# Substitutions in a minibinder against CdiI

The target was the ribonuclease toxin immunity protein CdiI from Bacillaceae.

Target sequence: MDFKKLNERSNDYIIDLYFEYIGKINFLTALEEFSHGSGFGILDAGCEFAQNFKNWEDGYFGDNGVQILFSPPLVEQDESFVINADDFFRGIERAITRFGFNHLQCEEHLKHIREKVK

Starting binder sequence: MSDRQRIRSVARAIREYLHEKGLYNREFDRIFFIIRRKIFFLGYGGENIRVEAVDELLELAREIRRKVRDDEKLVRLADELISILREMRRRA

Structure prediction before any mutation:
């Protein structure tokens, strides 16, 4: 995994890096949290959904999307990336394939995630 | 509902009520930002709860309770948050 020059990387790279960091062992747990409208994080990487913030909260980043967060020592300083819901969802599908899960195995989670992530 | 979802739900209720009453400020915002991040460190499953993260969350919940001690509804919500965390601590 390469956490260098993240501001020069595509959104897909950032999303794939997030899922590589949380890993296969945490992937299904993350999907469960997503299906309930919650982000998921472990140690130095995480994500938050726009719907989890009110516009008066300091963490607010807009009405839509997913904010991916990386923290030291994984990166030299806190970095965040606002990702649209469609890109994030496609990233989940790539991670299902990469980790060797069957799409049908995750189908119920995916349906709920589509409803929760806008 | 998982313990994390219960914590998020009560924390949200506290934030929303503080905002409604005009009491939400940068100090509360910092506390809740830390709480949001600390939930990531709790682990998953009853046997994987990290005691240090629960203890840090308890300290933050008690700080909230002290700051809102004059509001009966906010005290009840803070006590609910503390109760969830104490139950998690006992199981850890």

All structures and binding changes described here were predicted by a computational model, not observed in an experiment.

## Glu16His/His19Gln/Arg37Tyr

The starting binder served as the first working design. In its helix 1, Glu16 formed a salt bridge with target Lys54, and His19 rested against target Trp56. In helix 2, Arg37 hydrogen-bonded to target Ser71.

Bearing Glu16His/His19Gln/Arg37Tyr, the binder was predicted to bind much less strongly. It could not be placed reliably on the target. Lost polar contacts were a plausible cause, but no single substitution could be blamed.

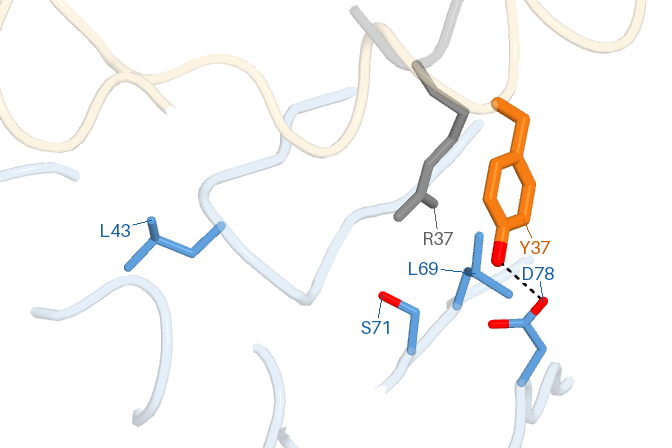
Arg37Tyr near target Leu43, Leu69, Ser71 and Asp78, with the old side chain gray, the new one orange and target residues blue. Only one of the repeated predictions is pictured each time, with dashes for its possible hydrogen bonds; the text goes by what most predictions agree on, which may be fewer bonds.

## Tyr24Ile/Phe41Leu

This design replaced two aromatic binder residues: loop residue Tyr24, which touched target Trp56, and Phe41 in helix 2, which lay against target Leu43.

Our model suggested that Tyr24Ile/Phe41Leu hindered recognition of the target. No dependable complex emerged. The smaller aliphatic side chains may have covered one or both hydrophobic spots less well than the rings had.

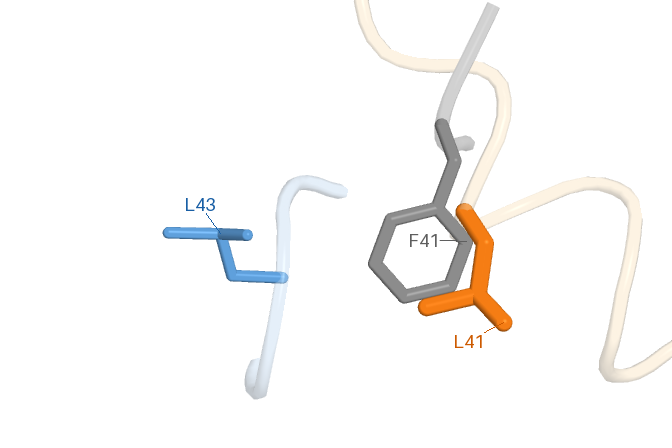
Phe41Leu beside target Leu43.

## Arg15Lys/Tyr44Lys

Lysine replaced both Arg15 in helix 1, which touched target Trp56 and formed a salt bridge with Glu57, and binder loop residue Tyr44, which contacted target Thr29 and Phe40.

Predicted binding under Arg15Lys/Tyr44Lys was preserved, and the working design stayed as it was. Lys15 kept the Trp56 contact and the salt bridge, so either long, positive side chain seemed to serve. Lys44 made no lasting contact, suggesting that the tyrosine had contributed little.

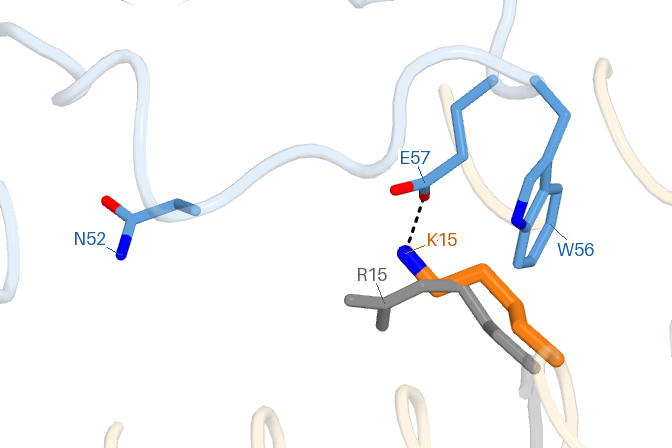
Arg15Lys with target Asn52, Trp56 and Glu57.

## Glu16Gln/Arg36Gln/Arg50Glu

Three charged binder residues changed together. Glu16 had paired with target Lys54. Arg36 in helix 2 had lain against target Glu48 and Phe53 and paired with Glu57, while Arg50 in helix 3 had only grazed target Leu43.

With these substitutions, the binder was expected to bind far less strongly. Its position on the target became uncertain. Removing two salt bridges was a likely cause, though their separate effects were unknown.

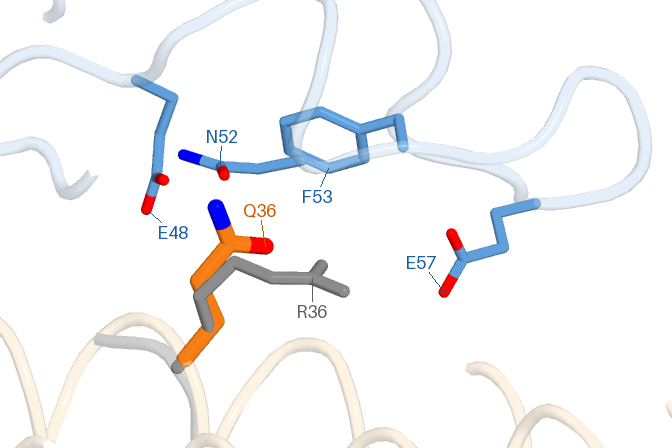
Arg36Gln overlaid on the earlier design's pose, with target Glu48, Asn52, Phe53 and Glu57.

## Phe40His/Tyr44Lys

Binder Phe40, in helix 2, lay across the target's strand residues Phe40, Gly41, Gly46 and Glu48. It became histidine, while binder Tyr44 again became lysine.

The model indicated that Phe40His/Tyr44Lys weakened recognition, and it gave no trustworthy bound arrangement. Because Tyr44Lys had been tolerated alongside Arg15Lys, suspicion fell on the histidine. Glycines leave a strand's backbone exposed, creating a flat surface that may suit a larger, less polar ring.

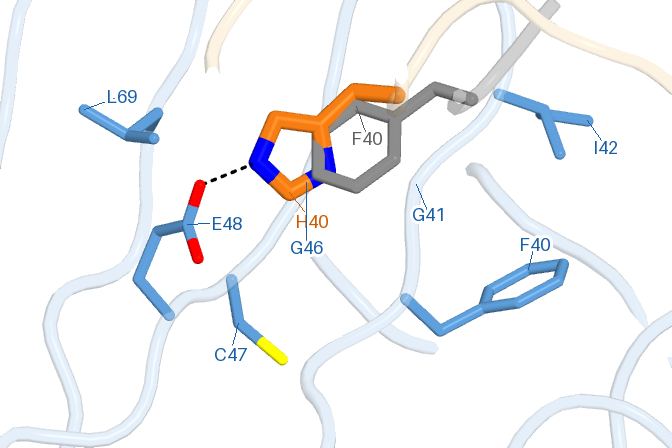
Binder Phe40His with target Phe40, Gly41, Gly46, Glu48 and Leu69.

## Phe41Tyr

This substitution added a hydroxyl to the helix 2 ring that rested on target Leu43.

Computed binding under Phe41Tyr was greatly improved, and this became the working design. Tyr41 kept the packing and added hydrogen bonds to target Asp44 and the Leu43 backbone. Binder Phe40 gained a backbone-to-backbone hydrogen bond with Leu43, while binder Arg36 gained a bond to the target's Asn52 backbone and lost its packing against Glu48. The hydroxyl probably helped by reaching polar partners without sacrificing hydrophobic contact.

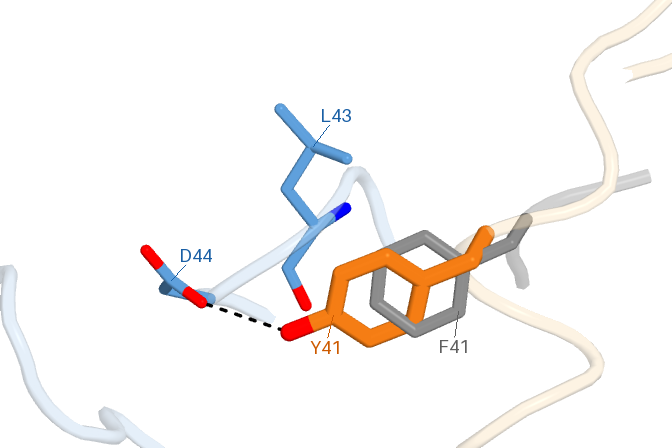
Phe41Tyr with target Leu43 and Asp44.

## Ser2Thr/Glu16Asn/Arg36Gln

Near the binder's N terminus, Ser2 only brushed target Glu33. It was replaced along with Glu16, the partner of target Lys54, and Arg36, which engaged target Asn52, Phe53 and Glu57.

Carrying Ser2Thr/Glu16Asn/Arg36Gln, the binder was predicted to bind much more weakly, with no well-defined placement. Neutralizing positions 16 and 36 together had again accompanied a large loss, suggesting that at least one of those charges mattered.

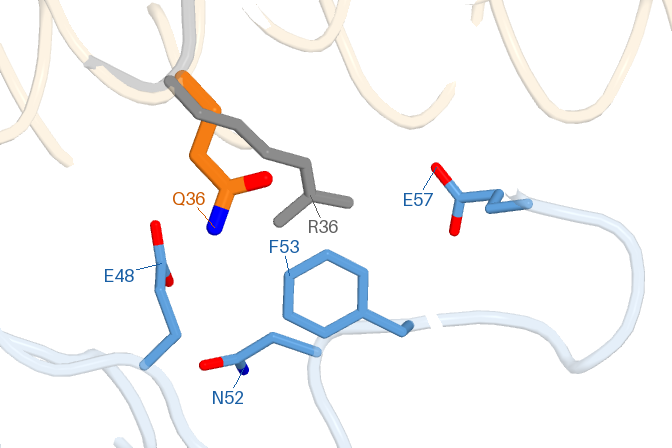
Arg36Gln superimposed on the earlier design's pose, near target Glu48, Asn52, Phe53 and Glu57.

## Arg8Gln

Glutamine replaced Arg8 in helix 1, which had formed a salt bridge with target Glu33, touched Ser38 and hydrogen-bonded to the Gly39 backbone.

Our model suggested that Arg8Gln severely hindered recognition. Gln8 made only a hydrogen bond to target Ser38. More distant contacts also disappeared, including the bonds from binder Arg36 to target Asn52 and from binder Tyr41 to target Asp44. Arginine's reach and charge may therefore have steadied the wider interface.

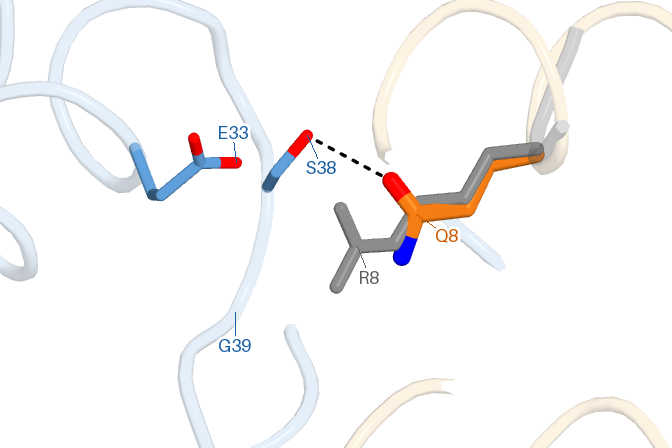
Arg8Gln with target Glu33, Ser38 and Gly39.

## Arg4Tyr/Tyr44Trp/Arg50Ile

Of the three binder residues replaced, Arg4 in helix 1 skimmed target Thr29 and Glu33, and Arg50 skimmed target Leu43. Tyr44 now touched target Thr29, Phe40 and Ile42 and hydrogen-bonded to the Gly41 backbone.

Modelled binding under these substitutions was greatly impaired. Tyr4 lay against target Glu33, Gly39 and Phe40, Trp44 shifted to target Leu43, and Ile50 found no stable partner. Binder Arg8 traded its earlier contacts for a salt bridge with target Glu48. These changes did not clearly explain the loss, although removing two positive charges near an acidic target may have contributed.

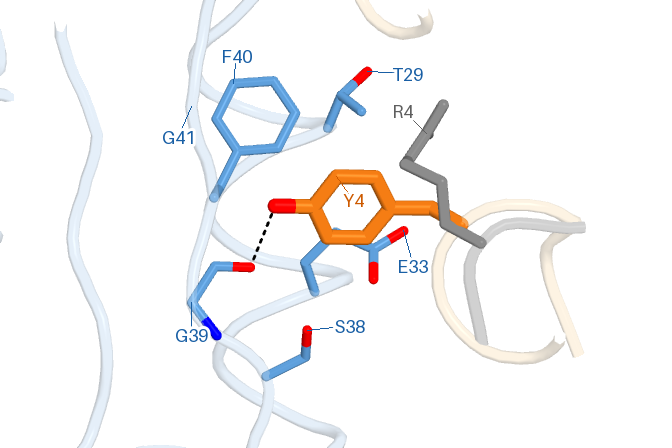
Arg4Tyr with target Thr29, Glu33, Gly39 and Phe40.

## Arg4Ser/Gln5Arg

This design in effect moved an arginine one step along helix 1. Arg4 had hardly reached the target, whereas Gln5 had hydrogen-bonded to target Glu33 and touched His36.

Bearing Arg4Ser/Gln5Arg, the binder was predicted to bind more strongly, and both substitutions were carried forward. Ser4 stayed peripheral, but Arg5 formed a salt bridge with target Glu33 and lay against His36 and Ser38. Binder Arg8 again switched to target Glu48. The likely advantage was that both glutamates now had a positive partner.

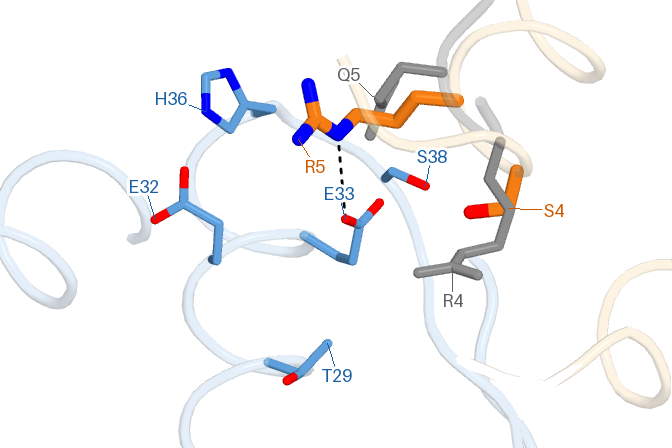
Arg4Ser/Gln5Arg with target Thr29, Glu32, Glu33, His36 and Ser38.

## Arg37Asn

Arg37, the helix 2 residue that hydrogen-bonded to target Ser71, was changed to the shorter, neutral asparagine.

According to the model, Arg37Asn greatly hindered recognition. Asn37 made no persistent contact, and binder Phe40 lost its packing against target Leu69. Asparagine can form hydrogen bonds, but it was probably too short to span this gap, and the lost charge may also have mattered.

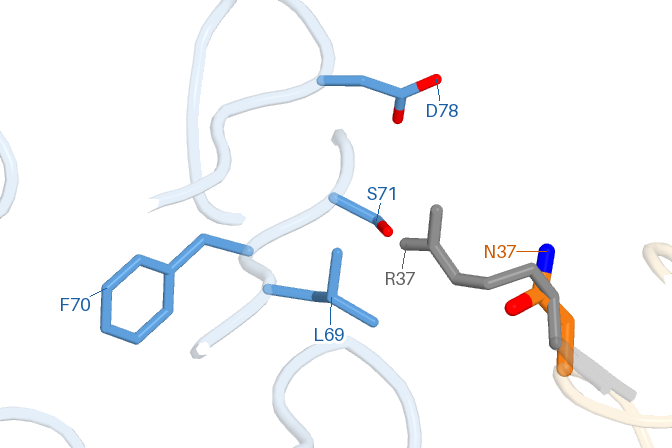
Arg37Asn near target Leu69, Phe70, Ser71 and Asp78.

## Arg12Glu/Tyr24Trp/Ile34Leu

Before these substitutions, Arg12 in helix 1 hydrogen-bonded to the target's Asn52 backbone, binder Tyr24 rested on target Trp56, and Ile34 in helix 2 had no regular contact with the target.

Predicted binding under Arg12Glu/Tyr24Trp/Ile34Leu was improved, and all three entered the working design. Glu12 formed a salt bridge with target Lys54, Trp24 kept the Trp56 contact, and Leu34 remained uninvolved. A second acid beside Lys54 and a broader ring against Trp56 were both plausible benefits, but neither was tested alone.

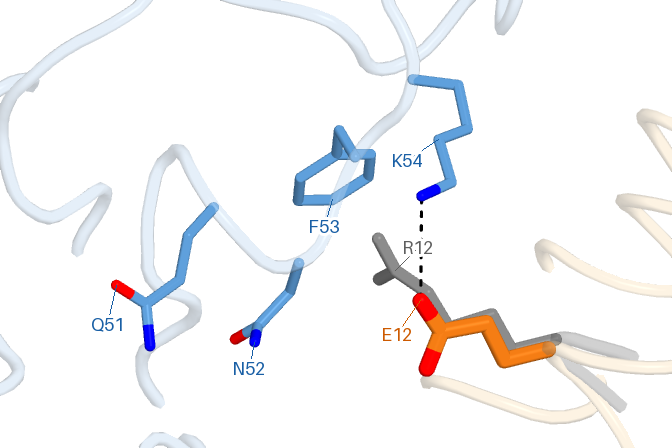
Arg12Glu with target Gln51, Asn52, Phe53 and Lys54.

## Arg15Leu/Phe40Tyr/Tyr41His

This design altered binder Arg15, which engaged target Trp56 and Glu57, and two neighboring helix 2 rings. Phe40 covered the target's strands, while Tyr41 touched target Leu43 and hydrogen-bonded to Asp44.

With these substitutions, the binder was expected to bind less strongly. Leu15 touched both of the arginine's partners but could not form a salt bridge, and His41 lacked the Asp44 bond. Those losses apparently outweighed any benefit from a new hydrogen bond between Tyr40 and target Glu48.

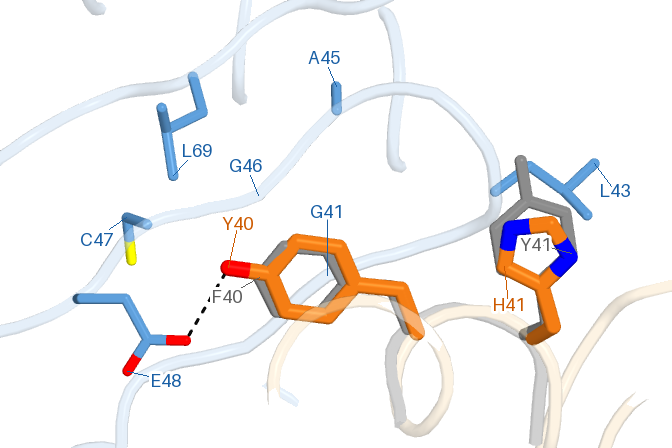
Phe40Tyr/Tyr41His with target Gly41, Leu43, Gly46 and Glu48.

## Arg26Lys/Phe40Tyr

Tyrosine again replaced binder Phe40, whose contacts included target Gly41, Gly46, Glu48 and Leu69. Lysine replaced Arg26 in helix 2, which only grazed target Asp58.

Our model suggested that Arg26Lys/Phe40Tyr left recognition essentially unaffected, and neither substitution was kept. Lys26 paired with Asp58 and Tyr40 hydrogen-bonded to Glu48, but the ring no longer touched Leu69, and binder Arg36 lost the salt bridge it had by then formed with Glu48. The gains and losses may have cancelled.

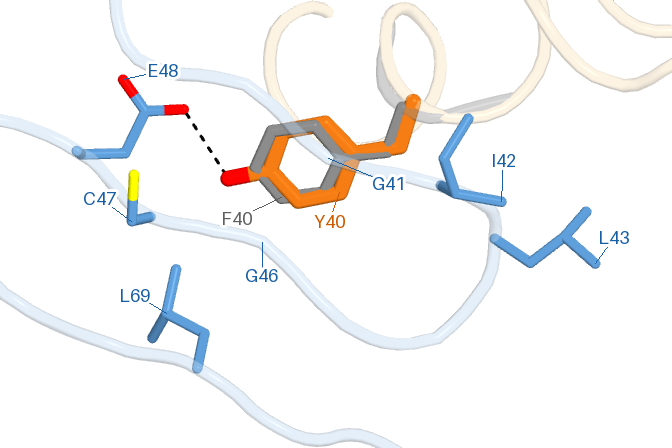
Phe40Tyr with target Gly41, Ile42, Leu43, Gly46 and Glu48.

## Arg5Glu/Arg36Glu/Tyr44Leu

This design reversed two binder charges and replaced a loop ring. Arg5 had paired with target Glu32 and Glu33, and Arg36 with target Glu48 and Glu57, while Tyr44 had rested on target Ile42 and Leu43.

Computed binding under these substitutions was severely impaired, and the model found no convincing complex. Each new glutamate would have faced two target acids, making repulsion the likely cause, though the individual effects were not separated.

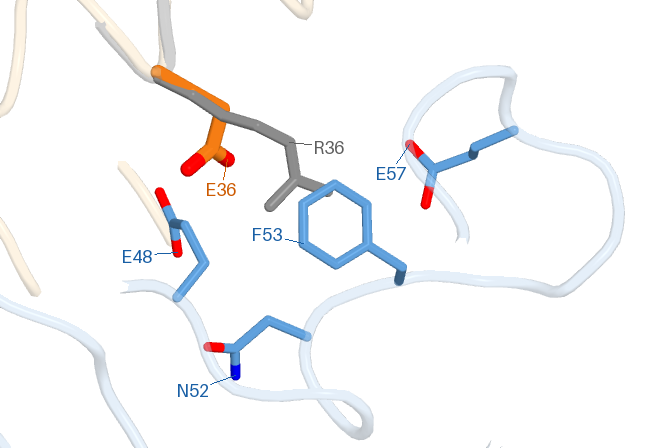
Arg36Glu laid over the earlier design's pose, with target Glu48, Asn52, Phe53 and Glu57.

## Phe40Tyr/Gly45Gln

Tyrosine in place of the binder's strand-covering Phe40 was combined with glutamine at binder Gly45, a loop residue without a consistent target contact.

Bearing Phe40Tyr/Gly45Gln, the binder was predicted to bind about as strongly as before, and the working design was retained. Gln45 scarcely reached target Asn26, so it probably added little. Once more, target Glu48 gained a hydrogen bond from Tyr40 and lost its salt bridge with binder Arg36.

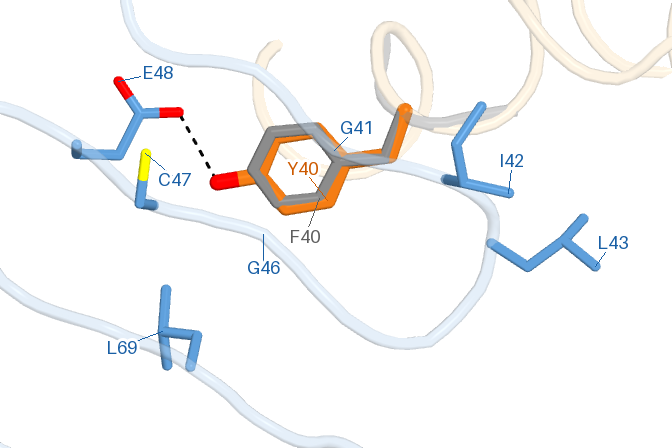
Phe40Tyr near target Gly41, Gly46, Glu48 and Leu69.

## Phe40Tyr

Here the only residue changed was binder Phe40, which lay over the target's strand glycines and against Glu48 and Leu69.

The model suggested that Phe40Tyr did not appreciably affect recognition, and it was not adopted. Tyr40 still covered the glycines and hydrogen-bonded to Glu48, but gave up packing against Glu48 and Leu69. The trade appeared roughly even, so an extra hydrogen bond did not guarantee a gain.

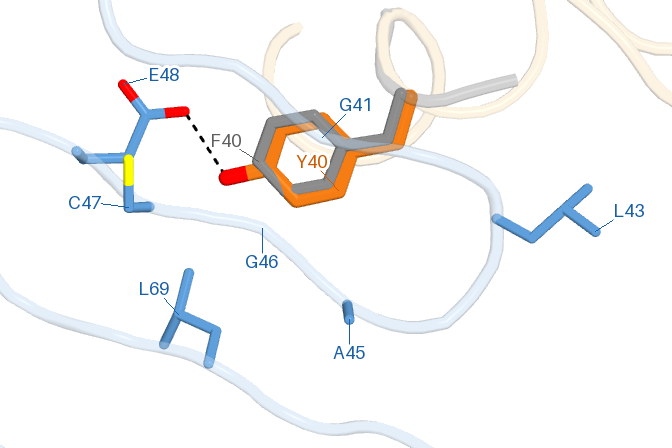
Phe40Tyr with target Gly41, Leu43, Ala45, Gly46, Glu48 and Leu69.

## Arg26Lys

This substitution kept the positive charge at binder position 26, where arginine had only brushed target Asp58.

Predicted binding under Arg26Lys was preserved, leaving the working design unchanged. Lys26 formed no lasting contact this time, suggesting that its earlier salt bridge with Asp58 had been marginal.

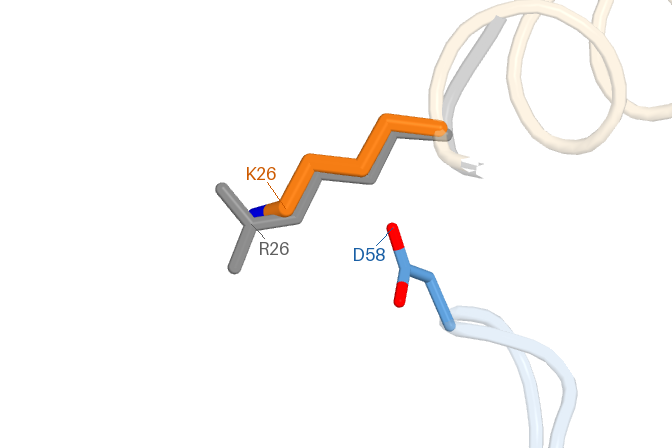
Arg26Lys beside target Asp58.

## The final design and what the target favored

The best design carried Arg4Ser/Gln5Arg/Arg12Glu/Tyr24Trp/Ile34Leu/Phe41Tyr. It was predicted to bind far more strongly than the starting binder, through a confidently modelled interface.

Final binder sequence: MSDSRRIRSVAEAIREYLHEKGLWNREFDRIFFLIRRKIFYLGYGGENIRVEAVDELLELAREIRRKVRDDEKLVRLADELISILREMRRRA

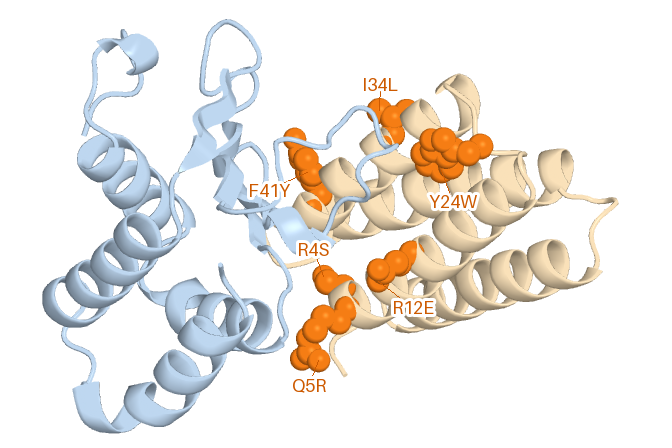
The final complex, with the target pale blue, the binder pale orange and side chains that differed from the start as orange spheres.

The predictions favored aromatic rings on the target's strands, surrounded by complementary charges. Binder position 40 accepted phenylalanine or tyrosine over target Gly41 and Gly46. Position 41 preferred tyrosine, which touched target Leu43 while bonding to Asp44 and gave the clearest single gain.

Long, positive side chains suited this acidic site. Single substitutions supported binder Arg8, finally paired with target Glu48, and binder Arg37, which reached target Ser71. Combined substitutions pointed to Arg5 beside target Glu32 and Glu33, Arg36 between target Glu48 and Glu57, and arginine or lysine at position 15. They also suggested glutamates at binder positions 12 and 16 for target Lys54, and rings at positions 19 and 24 against target Trp56.

The predictions disfavored designs that neutralized or reversed the arginines at binder positions 5, 8, 36 and 37, or that put histidine or aliphatic side chains in place of the rings at positions 24, 40 and 41.